# Nanobody variants against a bacterial HPF/RaiA family protein

The target was a bacterial ribosome-associated protein of the HPF/RaiA family.

Target sequence: MKVQINTDNHVQHDESLTRHVESAVASALDRFGDQVTRVEVHVRDKNGGKTGGNDKHCMMEARLEGLPPMTASEDADSVASAVSGAARKLQRVLDHALGRLTH

Starting nanobody (VHH), numbered sequentially along the chain: EVQLVESGGGLVQPGGSLRLSCAASGFISEKSLLSWVRQAPGKGLEWVATIIVELGKTDYVDSVKGRFTISRDNAKKSLYLQMNSLRAEDTAVYYCAKRSHDTDPYDSRGQGTLVTVSS

This is the structural model for those sequences.
């Protein structure tokens, strides 16, 4: 599984962000094994770097061989929370799309 | 719920071209994924192409890359599939479909338009 990270001008793309994104994606999506070939992660600051609540937006796109892209998004007060929230929502989308129910 | 209507299917020779259209009855939000899917005779549903509206990004199944182009006209609430270099294996009923981010299934889908590629 390949992970690609894209940020806007107002979100610092440093090694801390990279580690957090890779950890969140791995934790949420490793259960799907090789079915997920690529995850693109998009992080932006909705307020253009200004201080404000719920201003970080993370959207994730998972690519599966021969299937449509699966996406989820989260807004949060921090980049870390937005990333973690988006990864959890993406897991739920993939569970339903692949018929994996967690009862 | 947004209704979707496909058109533009027909009979074409191998190597030929067709342009499919999909008209939407309502607003298409930035959170939308717009797709073409197809069903060949006796087979299951196969994904063909998607636009992720928020990103302006297109994706295709490998078998159609370089031959098919998905596009949209937001003002006309329309989705298009330009199909070039058509092959017999492209014969199918083609459907357009819509979903939002964070949802699992394509639950908005049209009635389909038949594309037949035959000598």
């Amino acid at each position: 599984m390949k992970v690609q990270i894209n940020t806007d001008n107002h979100v610092q793309h440093d090694e801390s962000l990279t580690r957090h994104v890779e950890s969140a994606v791995a934790s949420a999506l490793d259960r799907f094994g090789d079915q997920v070939t690529r995850v693109e992660v998009h992080v932006r600051d909705k307020n253009g770097g200004k201080t404000g609540g719920n201003d970080k937006h993370c959207m994730m796109e998972a690519r599966l061989e021969g299937l449509p892209p699966m996406t989820a998004s989260e807004d949060a007060d921090s980049v870390a929370s937005a990333v973690s929230g988006a990864a959890r929502k993406l897991q739920r989308v993939l569970d339903h799309a692949l018929g994996r129910l967690t009862h | 719920e947004v209704q979707l209507v496909e058109s533009g299917g027909g009979l074409v020779q191998p190597g030929g071209s067709l342009r499919l259209s999909c008209a939407a009855s309502g607003f298409i939000s930035e959170k939308s994924l717009l797709s073409w899917v197809r069903q060949a005779p006796g087979k299951g549903l196969e994904w063909v192409a998607t636009i992720i509206v928020e990103l302006g990004k297109t994706d295709y199944v490998d078998s159609v890359k370089g031959r098919f182009t998905i596009s949209r006209d937001n003002a006309k609430k329309s989705l298009y599939l330009q199909m070039n270099s058509l092959r017999a294996e492209d014969t199918a009923v083609y459907y357009c479909a819509k979903r939002s981010h964070d949802t699992d299934p394509y639950d908005s889908r049209g009635q389909g338009t038949l594309v037949t590629v035959s000598s």

All structures and binding outcomes described here were computed rather than measured.

## 1. R99→L and Y106→H

Both changes lay in the binder's CDR3 loop, where R99 hydrogen-bonded to the backbone of target P69 and Y106 rested against target P68. Predicted affinity decreased sharply, and no reliable binding pose emerged. Leucine cannot make the side-chain hydrogen bond, but either change could have been responsible.

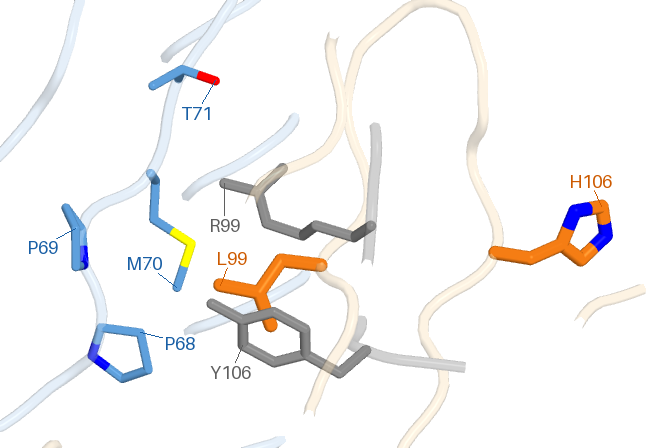
R99→L and Y106→H near target P68 and P69, with old side chains gray, new ones orange and target residues blue. In every panel, a dashed line is a polar contact in that particular model; some don't hold up in repeat predictions, and the text doesn't count them.

## 2. R99→E

Binder R99, the hydrogen-bond donor to target P69, was changed alone to glutamate. The design was predicted to bind much more weakly and could not be placed with confidence. A carboxylate is a poor partner for a backbone carbonyl, which probably explained the loss.

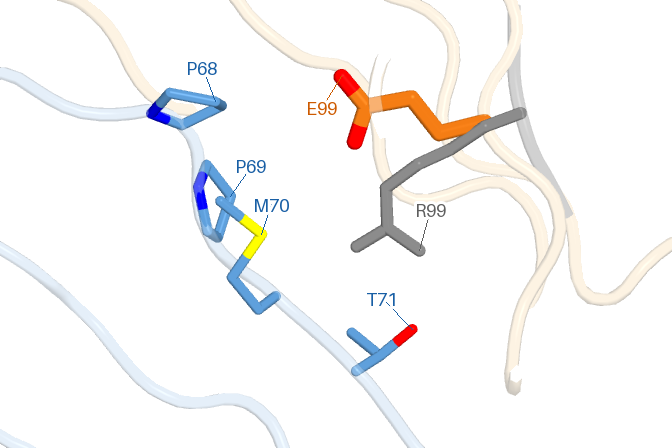
R99→E beside target P68, P69, M70 and T71.

## 3. D102→L

In CDR3, D102 paired its backbone with that of target T71, touched A72 and hydrogen-bonded to the S73 backbone. Leucine here was computed to be strongly unfavorable, leaving the pose uncertain. Its nonpolar side chain probably suited the exposed backbone groups of this target strand poorly.

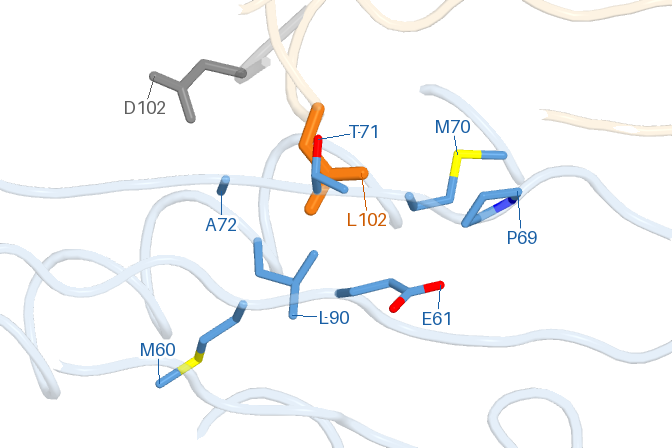
D102→L laid onto the parent's pose, near target M70, T71 and A72.

## 4. L33→Y and D102→E

CDR1 residue L33 lay against target T71, while binder D102 ran along target T71 to S73. With tyrosine and glutamate in their places, the modelled interface deteriorated severely and had no dependable geometry. Glutamate kept the charge, so its extra length, the bulk of tyrosine, or both may have spoiled the fit.

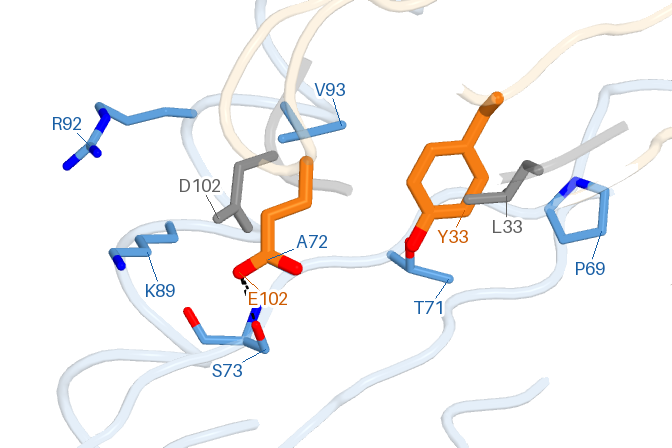
L33→Y and D102→E with target T71, A72, S73 and K89.

## 5. R99→V

Valine replaced binder R99, which reached the backbone of target P69. Predicted affinity was far lower, with no trustworthy pose. Since a neutral residue fared badly as well as an acidic one, the missing long, positively charged donor seemed the likelier common cause.

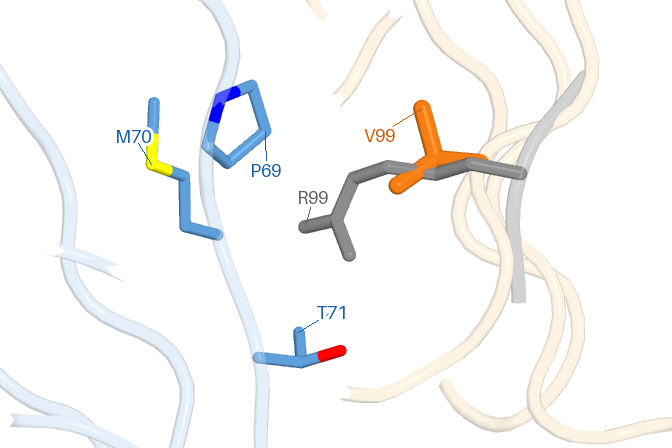
R99→V near target P69, M70 and T71.

## 6. I52→R and H101→S

CDR2 residue I52 sat against target E61 and P69. In CDR3, H101 touched target M59 and T71 and hydrogen-bonded to the latter. The pair of changes was computed to be highly unfavorable, and the binder's placement was unresolved. Arginine may have crowded a snug site, or serine may have left a gap.

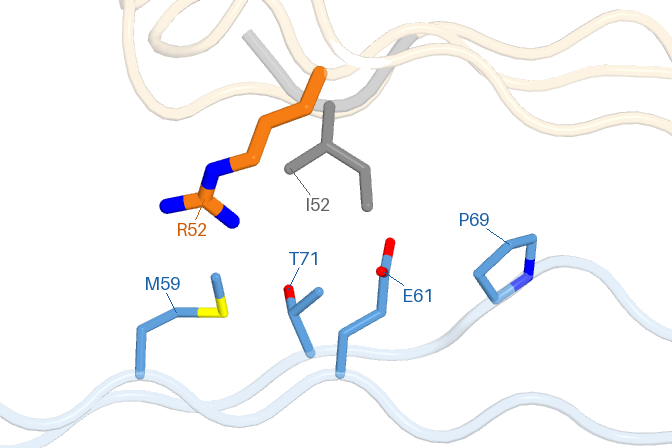
I52→R among target M59, E61, P69 and T71.

## 7. D104→P

CDR3 residue D104 touched and hydrogen-bonded to H96 on a target helix. The proline design was predicted to bind more tightly and became the parent sequence.

P104 still lay against target H96, without the hydrogen bond. Elsewhere, binder K57 was no longer close to the like-charged target R38. Proline may have stiffened the loop while offering a nonpolar ring to the helix surface.

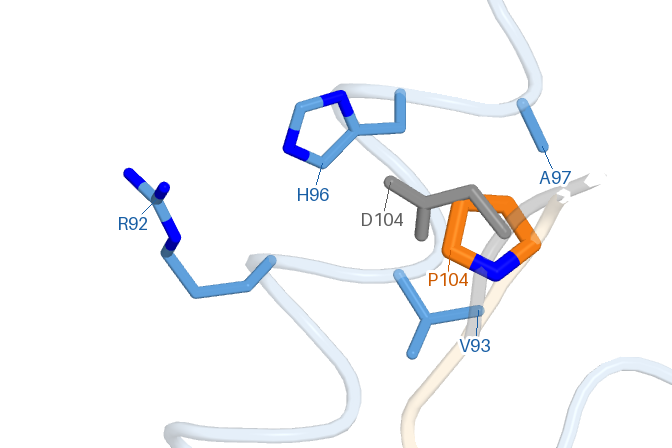
D104→P facing target R92, V93, H96 and A97.

## 8. K31→A and R99→F

CDR1 residue K31 only grazed target S73, whereas binder R99 bonded to the target P69 backbone. Predicted affinity decreased greatly with these changes, and no credible pose remained. Phenylalanine cannot supply that bond, so the result fitted the earlier single changes at 99, although K31→A could have contributed.

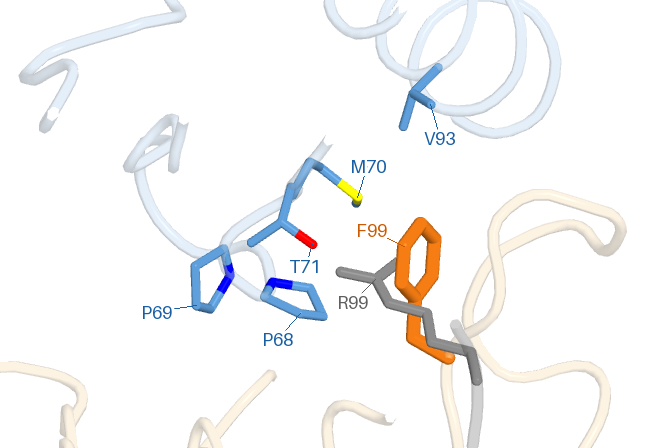
R99→F near target P68, P69, M70 and V93.

## 9. D102→Q

In the parent sequence, binder D102 now formed a salt bridge with target K89 in addition to its contacts along T71 to S73. With glutamine, the modelled interface deteriorated markedly and the pose became unreliable. The amide is longer and uncharged, so it probably matched neither the strand's spacing nor the lysine's charge.

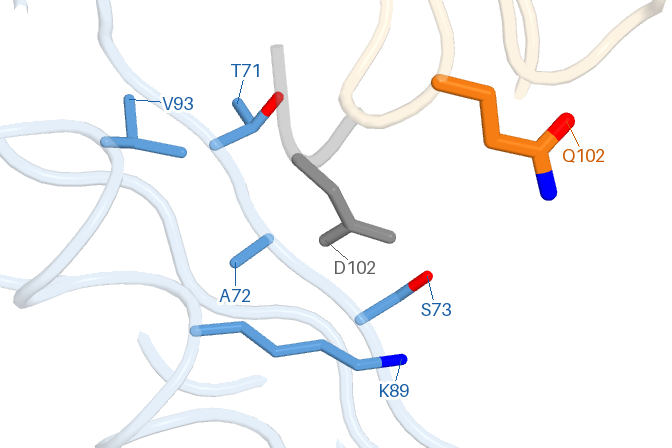
D102→Q laid onto the parent's pose, with target T71, A72, S73 and K89.

## 10. H101→F

Binder H101 nestled against target M59, T71, A72 and S73, with a hydrogen bond to T71. The phenylalanine design was predicted to bind far more weakly, and its orientation was uncertain. An aromatic ring alone seemed insufficient, suggesting that histidine's polar nitrogens or smaller size mattered.

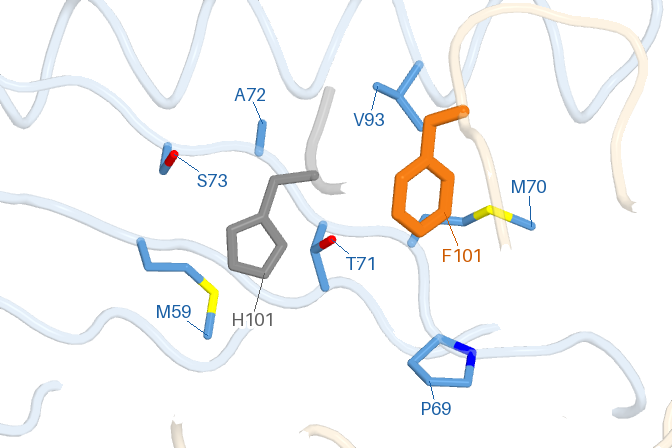
H101→F laid onto the parent's pose, with target M59, T71, A72 and S73.

## 11. D59→S and S100→D

CDR2 residue D59 formed a salt bridge with target R63 but also sat near the like-charged target E61. S100, in CDR3, had no consistent target contact. Predicted affinity increased, and both changes entered the parent sequence.

Binder S59 only brushed target R63 and P69, and D100 made no lasting contact, but binder P105 gained packing against target P68 and A97. Relief of repulsion from E61 may have outweighed the lost salt bridge, or D100 may have influenced the loop's shape. Neither change was tested alone.

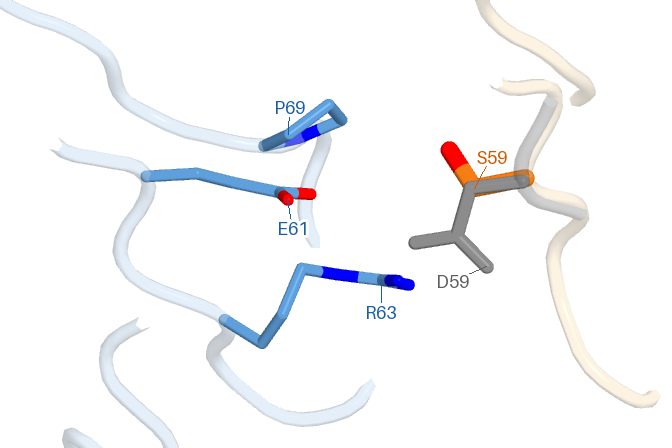
D59→S beside target E61, R63 and P69.

## 12. I52→Y and L55→N

In CDR2, I52 contacted target E61 and P69, and L55 covered target H42 and M59. Predicted affinity was much lower after these changes, with no well-defined pose. Both original residues laid aliphatic side chains against the target's sheet, a fit that a larger ring or a polar amide could have disrupted.

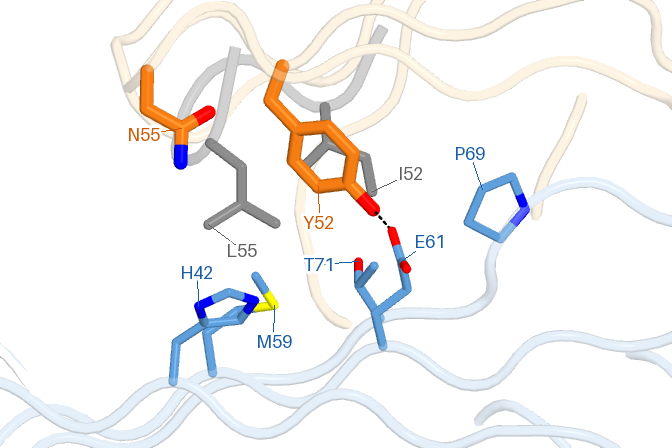
I52→Y and L55→N with target H42, M59, E61 and P69.

## 13. P105→Y

CDR3 residue P105 touched target P68, M70 and A97. Tyrosine was computed to be favorable and was carried into the parent sequence.

Y105 leaned on target H96 instead. New packing appeared between binder P104 and target M70, binder K57 and target E61, and binder S59 and target P69, while binder L33 lost contact with target T71. The benefit may have come from the ring meeting H96, from the wider resettling of the interface, or from both.

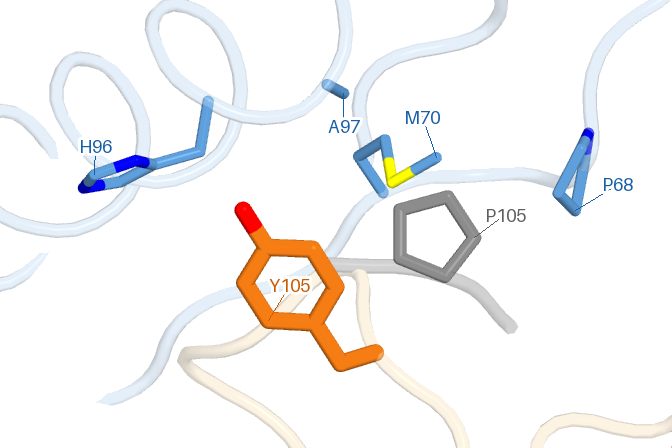
P105→Y among target P68, M70, H96 and A97.

## 14. H101→N and P104→M

Binder H101 contacted target M59 and T71 to S73, while binder P104 fitted against target M70, V93, H96 and A97. With asparagine and methionine, the design was predicted to bind more weakly.

N101 still touched target T71 but hydrogen-bonded to S73 instead, and M104 retained only target M70 and A97. Binder D102 also stopped packing against target K89. Sparser packing at either changed position could have accounted for the decline.

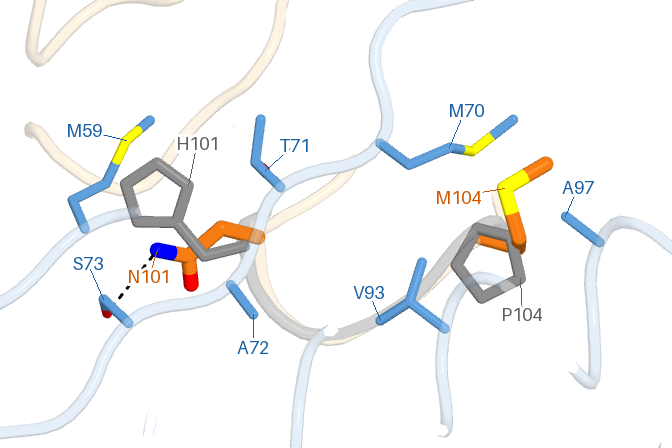
H101→N and P104→M with target M59, M70, T71, S73, V93 and A97.

## 15. R99→K and Y106→D

Binder R99 donated its hydrogen bond to target P69, and binder Y106 by now only skimmed target P68. Predicted affinity was essentially unchanged, and the parent sequence was retained.

K99 preserved the backbone bond, supporting the idea that this position needed a long, positive donor. D106 had no regular target partner. Binder L33 regained target T71, while binder S59 and P104 lost their packing with target P69 and M70, respectively.

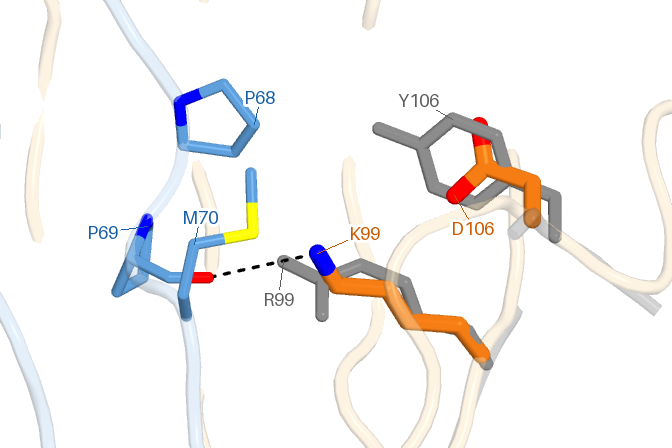
R99→K and Y106→D near target P68, P69 and M70.

## 16. Y106→R

Binder Y106, in glancing contact with target P68, was changed alone to arginine. The modelled interface deteriorated.

R106 did not engage the target consistently. The surrounding contacts shifted as in design 15, and binder K57 also lost its packing against target E61. These small differences did not clearly explain the outcome.

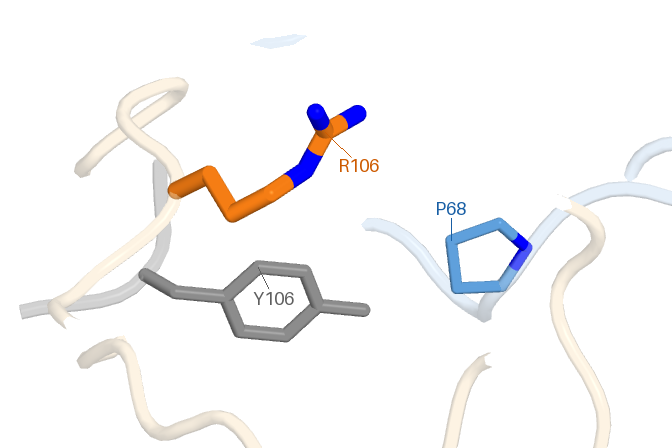
Y106→R beside target P68.

## 17. D102→Y

Tyrosine replaced binder D102, which linked the target's T71 to S73 strand with K89 on the helix. Predicted affinity decreased steeply.

Y102 made only marginal contact with target T71 and V93, without the backbone bonds or salt bridge. Binder H101 switched its hydrogen bond from target T71 to S73. As with the other replacements at 102, the site appeared to require aspartate's combination of short reach and negative charge.

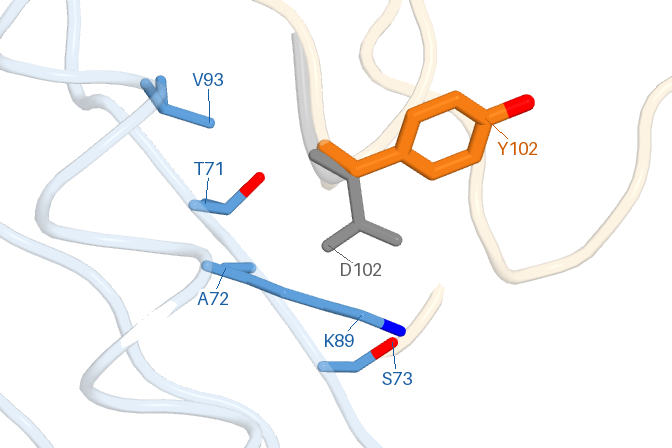
D102→Y with target T71, A72, S73, K89 and V93.

## Overall result

Design 13 was the best overall, carrying D59→S, S100→D, D104→P and P105→Y. It was predicted to bind far more tightly than the starting nanobody, and its interface was modelled with confidence.

Final sequence: EVQLVESGGGLVQPGGSLRLSCAASGFISEKSLLSWVRQAPGKGLEWVATIIVELGKTSYVDSVKGRFTISRDNAKKSLYLQMNSLRAEDTAVYYCAKRDHDTPYYDSRGQGTLVTVSS

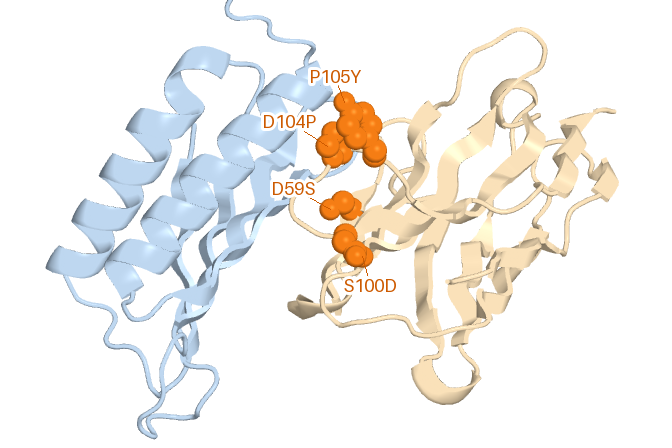
The final complex, with the target pale blue, the binder pale orange and side chains that differ from the start as orange spheres.

## What the predictions favored

The predictions favored a CDR3 that satisfied the target's backbone from P69 to S73. Binder position 99 called for a long, positive hydrogen-bond donor: arginine, or lysine in the one paired change tested. Histidine was preferred at 101, where it combined packing with a bond to target T71. Aspartate was preferred at 102, where it engaged both the strand and target K89.

Against the target helix, the models favored proline at binder position 104, fitted to target M70, V93, H96 and A97, and tyrosine at 105 beside target H96.

Across the sheet and adjoining loop, the best design kept aliphatic I52 and L55 and had a small, neutral serine at 59 together with aspartate at 100, though these binder positions were only changed in pairs. Other modelled contacts went untested: binder W47 lay against target L67 to P69, binder E30 and E54 paired with target R44, and binder K57 paired with target E40 and E61.

The clearest things to avoid, according to the predictions, were acidic or nonpolar residues at binder position 99, phenylalanine at 101, larger or uncharged residues at 102 and, less severely, arginine at 106.